The site on the target, an AbiV family abortive infection protein from Bacillales, posed a problem of mixed chemistry: its helices carried nonpolar side chains among glutamates and lysines. A binder had to cover the former without stranding the charges away from water or a partner.

Target sequence: MDTKIVYRTDELENAIDYLEQAACYYVDSHSKHRFKWLMIALHGALYGFGVLAIKGSNASATVYKPINSKRLRGLREQVAKYHNESDERYIDMFIQPEHGKLLAIYDVLDKCQDESYMIRFVNSKVLVITEDQRTAIGKMIEFRNQFAHFKPSLYAITGDYNKDIVIPVIKVISELALESNNVMYYEVEQKDRVEKAFYKILKHE

Starting nanobody sequence: QLQLVESGGGLVQAGGSMRLSCAASRNIPLNVMGWHRQAPGKQRELVAKIFGGSIYYADSVKGRFTISRDNTKNTVYLQMNSLKVEDTAVYYCAAASLRRFEEYWGQGTQVTVSS

All structures and binding outcomes here were computed, and none was measured. Residues are numbered sequentially along each chain, without an antibody scheme. Each round changed the incumbent, the best design so far, and only improvements were carried forward.

## Round 1: F51L and A96I

The binder was altered by F51L and A96I, and its predicted grip stayed about the same. In CDR2, L51 kept the target's K196 and Y199 but lost E195. In CDR3, I96 packed against target Y199 and L202, where alanine had only grazed L202. Loss and gain may have cancelled, and neither change was kept.

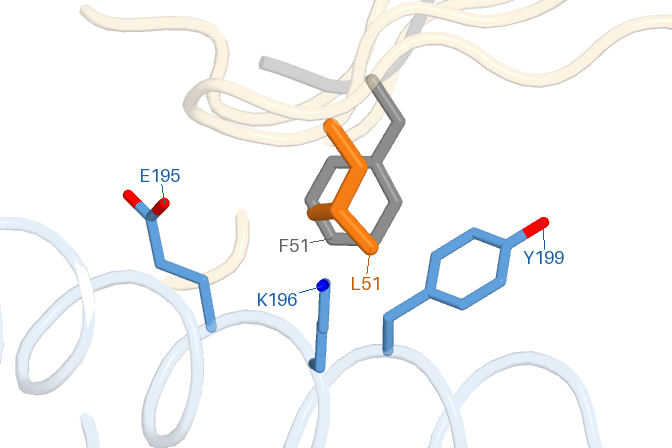
F51L beside target E195, K196 and Y199, with the old side chain gray, the new orange and target residues blue. Here and below, any dashes link polar atoms that lie close in one sampled model; the text follows the consensus of the predictions, so the two can differ.

## Round 2: K49V and F101E

Under K49V and F101E, the modelled interaction was strongly disfavoured. K49 had only brushed target Y199, whereas F101 had nestled among target I167, I170, K171, F198, I201 and L202. No reliable pose emerged, but burying a carboxylate in that largely nonpolar patch would plausibly be costly.

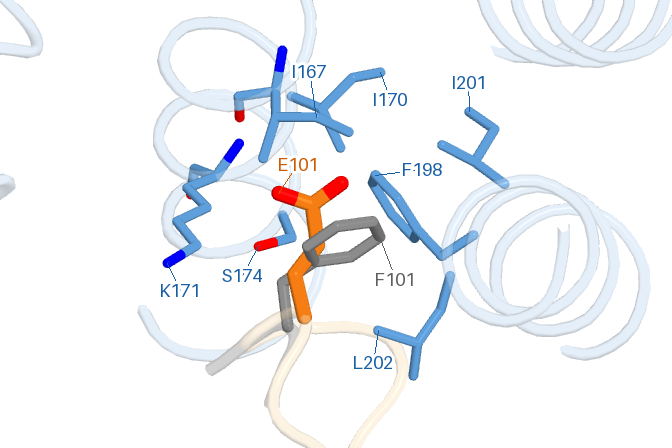
F101E laid onto the incumbent's pose, near target I167, F198 and L202.

## Round 3: R99F and F101Y

In a phrase, the prediction for R99F with F101Y was far worse. R99 had hydrogen-bonded to the backbone of target L178, which a phenyl ring cannot do, and tyrosine added a hydroxyl where F101 had met mostly hydrocarbon. Either could explain why the variant could not be placed with confidence.

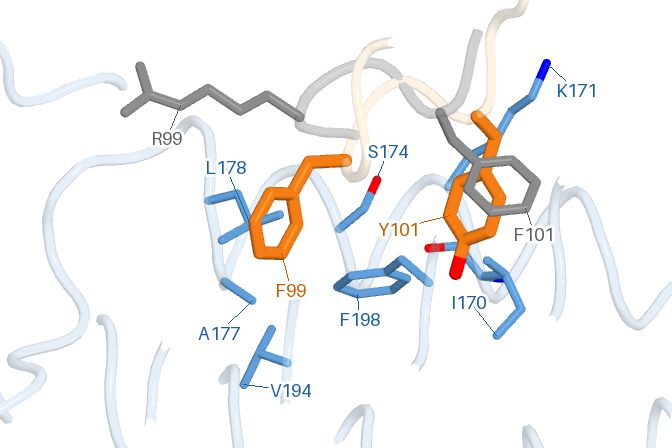
R99F and F101Y overlaid on the incumbent's pose, near target S174, L178 and F198.

## Round 4: L98A and F101I

Taken as a pair, L98A and F101I were expected to make binding much weaker. L98 had rested against target E195, F198 and Y199. Alanine probably fell short of that surface, and β-branched isoleucine may have fitted poorly at 101, although no dependable structure showed this.

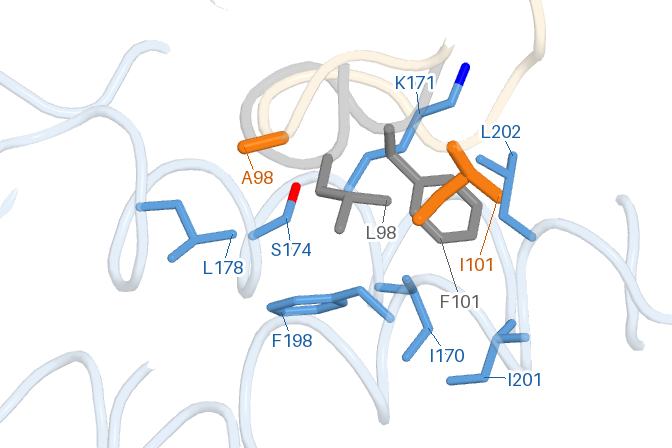
L98A and F101I on the incumbent's pose, beside target L178, F198 and L202.

## Round 5: L98I and F101Y

When L98I and F101Y were introduced, the computed verdict was severe impairment. Both original residues had touched target F198, and the variant's placement was uncertain. Tyrosine at 101 had now fared badly twice, suggesting a poor fit, though altered branching at 98 could also have contributed.

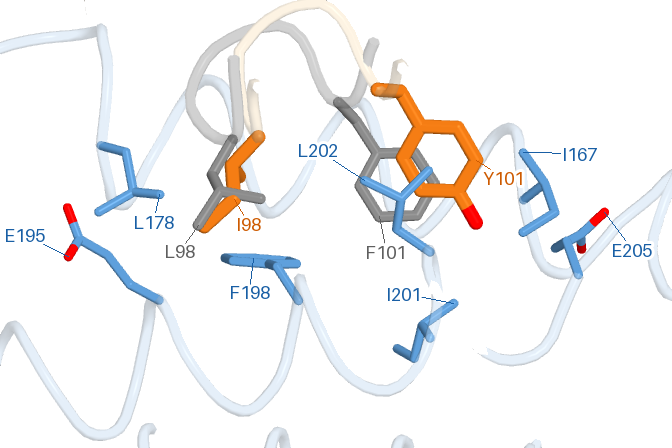
L98I and F101Y beside target E195, F198 and L202.

## Round 6: F51P and L98H

The binder was modified through F51P and L98H, and its predicted affinity fell sharply. Both original side chains had covered target E195 and Y199, and no trustworthy pose remained. Proline may have distorted CDR2, while histidine brought polarity to a position facing the target's aromatic rings.

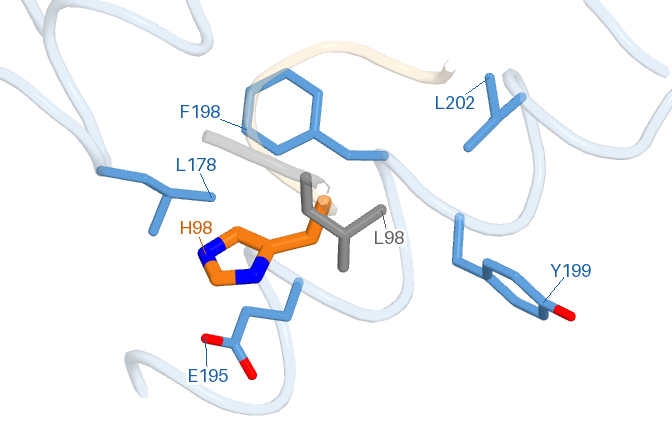
L98H laid onto the incumbent's pose, near target E195, F198 and Y199.

## Round 7: V32Y and F101I

V32Y and F101I altered the binder and greatly loosened its modelled grip. V32 in CDR1 had leaned on target Y199, where a tyrosine might have been too bulky. Isoleucine again came under suspicion at 101, but the pose was unresolved and the changes could not be separated.

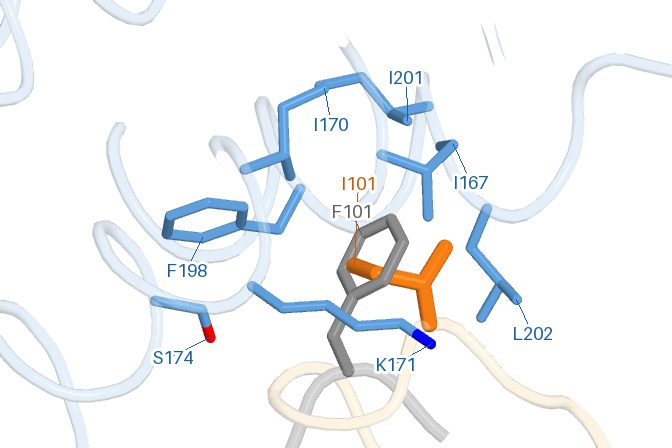
F101I among target I167, I170, F198 and L202.

## Round 8: F51L and F101L

Under F51L and F101L, the predicted interaction was favoured, and this variant became the incumbent. L51 retained target E195, K196 and Y199, while L101 touched only I167, K171 and L202. Elsewhere, the G53 backbone hydrogen-bonded to target D192, L98 reached target L178, and R99 formed a salt bridge with target E175. The smaller, still nonpolar leucines may have let both loops settle better, but neither was tested alone.

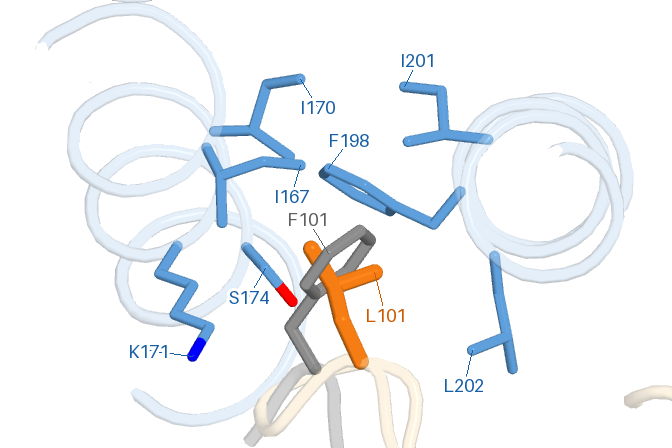
F101L among target I167, K171, F198 and L202.

## Round 9: G52H and E102F

Summed up briefly, G52H with E102F was predicted to be far worse. G52 had lain at the fringe of target D192 and E195, and E102 at that of target L202. No clear pose was found. Such light contacts explained little, though glycine may have allowed a necessary turn.

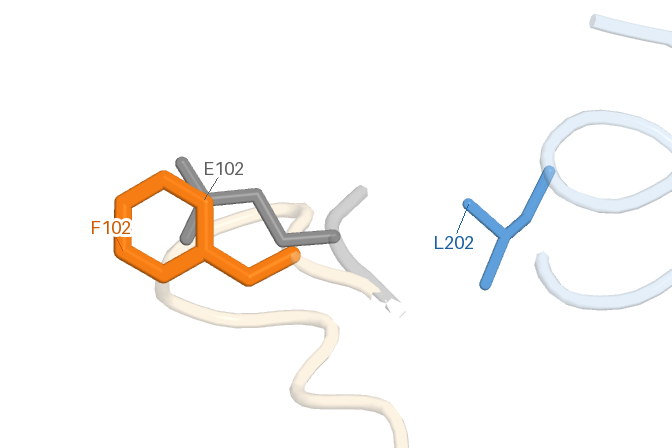
E102F on the incumbent's pose, beside target L202.

## Round 10: L51I and E103Y

Taken as a whole, the variant with L51I and E103Y was expected to bind less tightly than the incumbent. I51 kept the same neighbours. Y103 traded a salt bridge with target K203 for packing against Y199 and L202, and binder S54 gained a hydrogen bond to target K196. The lost charge pair or the altered branching may have outweighed these gains.

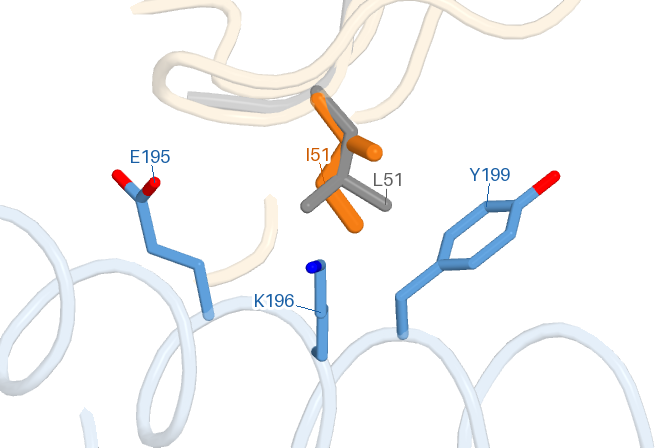
L51I beside target E195, K196 and Y199.

## Round 11: G52K and A96M

With G52K and A96M introduced, the computed verdict was a large impairment. G52 had skimmed target D192 and E195, and A96 target L202. Although lysine and methionine matched those neighbours chemically, no convincing pose resulted, perhaps because there was too little room for long side chains.

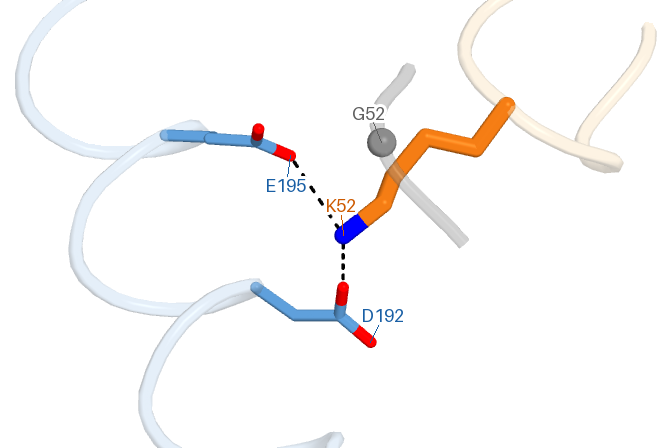
G52K near target D192 and E195.

## Round 12: L51V and G52K

Through L51V and G52K, predicted affinity dropped steeply, and the binder's placement was unreliable. Valine may have been too short to replace leucine against target E195, K196 and Y199. However, the recurring loss of G52 in poor variants suggested that the loop needed glycine's small size or flexibility.

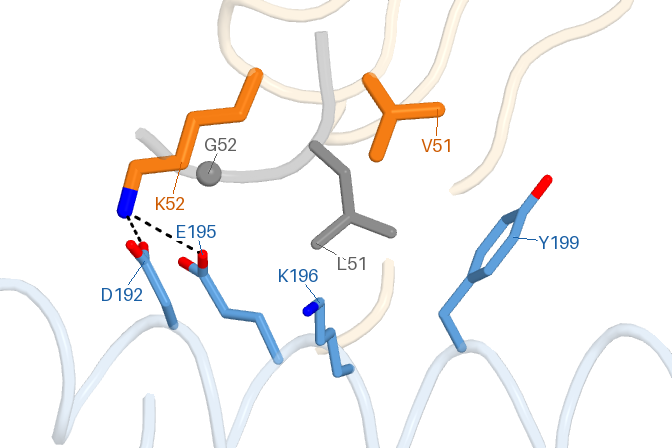
L51V and G52K beside target D192, E195, K196 and Y199.

## Round 13: N31E and Y56D

The binder was altered by N31E and Y56D, which tightened its predicted grip, and both were kept. E31 packed against target E195, which N31 had only grazed in the incumbent, while position 56 made no stable contact before or after. Binder K49 gained packing against target Y199. R99 took over target L178 from L98 but lost its bridge to E175. These contacts did not readily explain the gain, especially with two glutamates side by side.

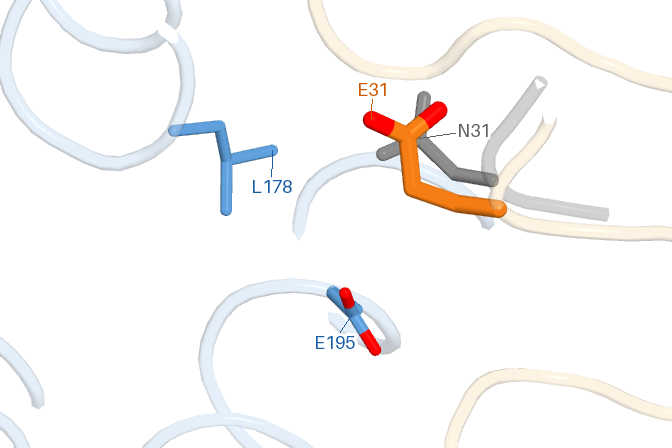
N31E near target L178 and E195.

## Round 14: R99F and E102V

Under R99F and E102V, the computed interaction was heavily disfavoured. F99 kept the backbone hydrogen bond to target S174 and lay against E175 and E179, but lost arginine's hydrogen bond to L178 and salt bridge with E179. Position 102 stayed marginal to target L202, so the polar losses at 99 seemed the likelier cause.

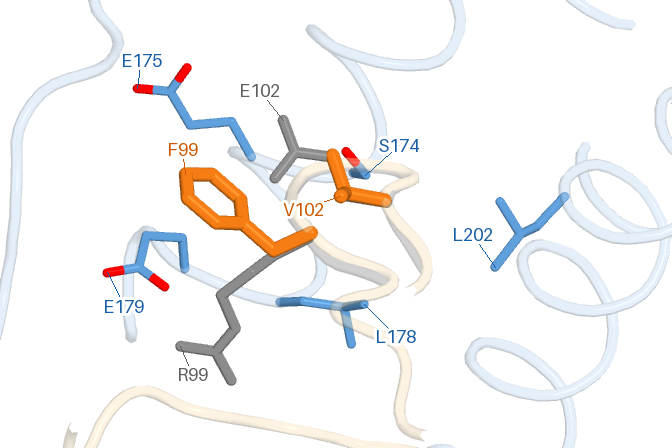
R99F and E102V beside target S174, L178, E179 and L202.

## Round 15: E31M and G52L

In short, the forecast for E31M with G52L was much worse. E31 had rested on target E195, with G52 at the edge of D192 and E195, and no credible pose survived. The result again fitted a need for glycine at 52, without excluding harm from methionine.

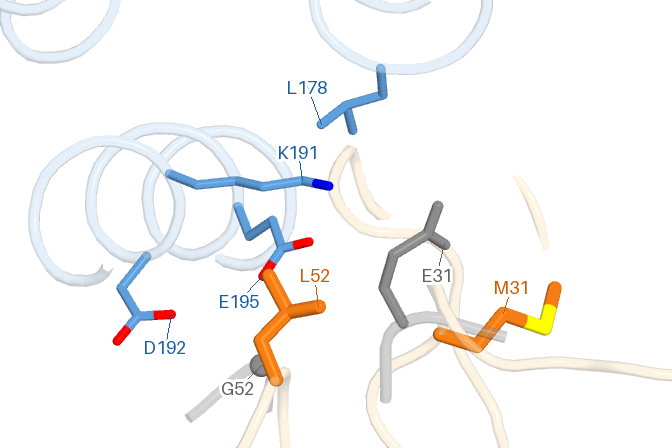
E31M and G52L overlaid on the incumbent's pose, near target L178, D192 and E195.

## Round 16: K49E and G53P

The binder was modified through K49E and G53P, its predicted affinity rose, and both changes were retained. E49 still packed against target Y199 and added a hydrogen bond to it. P53 exchanged a backbone hydrogen bond to target D192 for packing against V188 and D192, and may have stiffened the loop. Binder L101 regained target F198, while E103 lost its salt bridge with target K203.

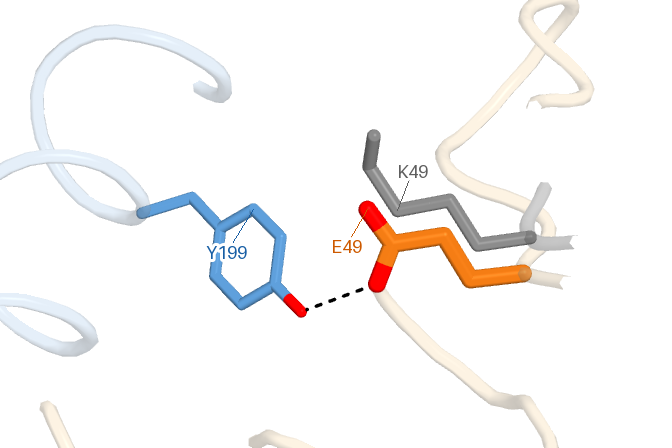
K49E beside target Y199.

## The resulting design

The best design came from round 16 and carried N31E, K49E, F51L, G53P, Y56D and F101L. It ranked far above the start, although its predicted interface was only moderately certain.

Final sequence: QLQLVESGGGLVQAGGSMRLSCAASRNIPLEVMGWHRQAPGKQRELVAEILGPSIDYADSVKGRFTISRDNTKNTVYLQMNSLKVEDTAVYYCAAASLRRLEEYWGQGTQVTVSS

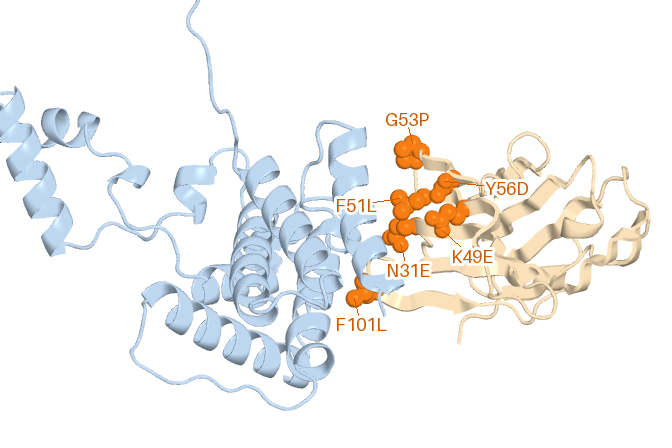
The final complex, with the target pale blue, the binder pale orange and side chains that differ from the start as orange spheres.

The predictions favoured nonpolar packing bordered by polar partners. In CDR3, this meant leucine at 98 against target F198 and Y199, leucine at 101 against I167, I170, F198 and L202, and arginine at 99 to pair with E179. Target Y199 was further enclosed by binder V32, L51 and a hydrogen-bonding glutamate at 49, while P53 covered target V188 and D192, and S54 bonded to target K196. Acidic residues at 31 and 56 were favoured together, for unclear reasons.

The predictions disfavoured variants that replaced G52 or L98, put phenylalanine at 99, placed proline or β-branched residues at 51, or gave 101 a charged, hydroxyl-bearing or β-branched side chain. Because every change came with a partner, these preferences for single positions remained inferences.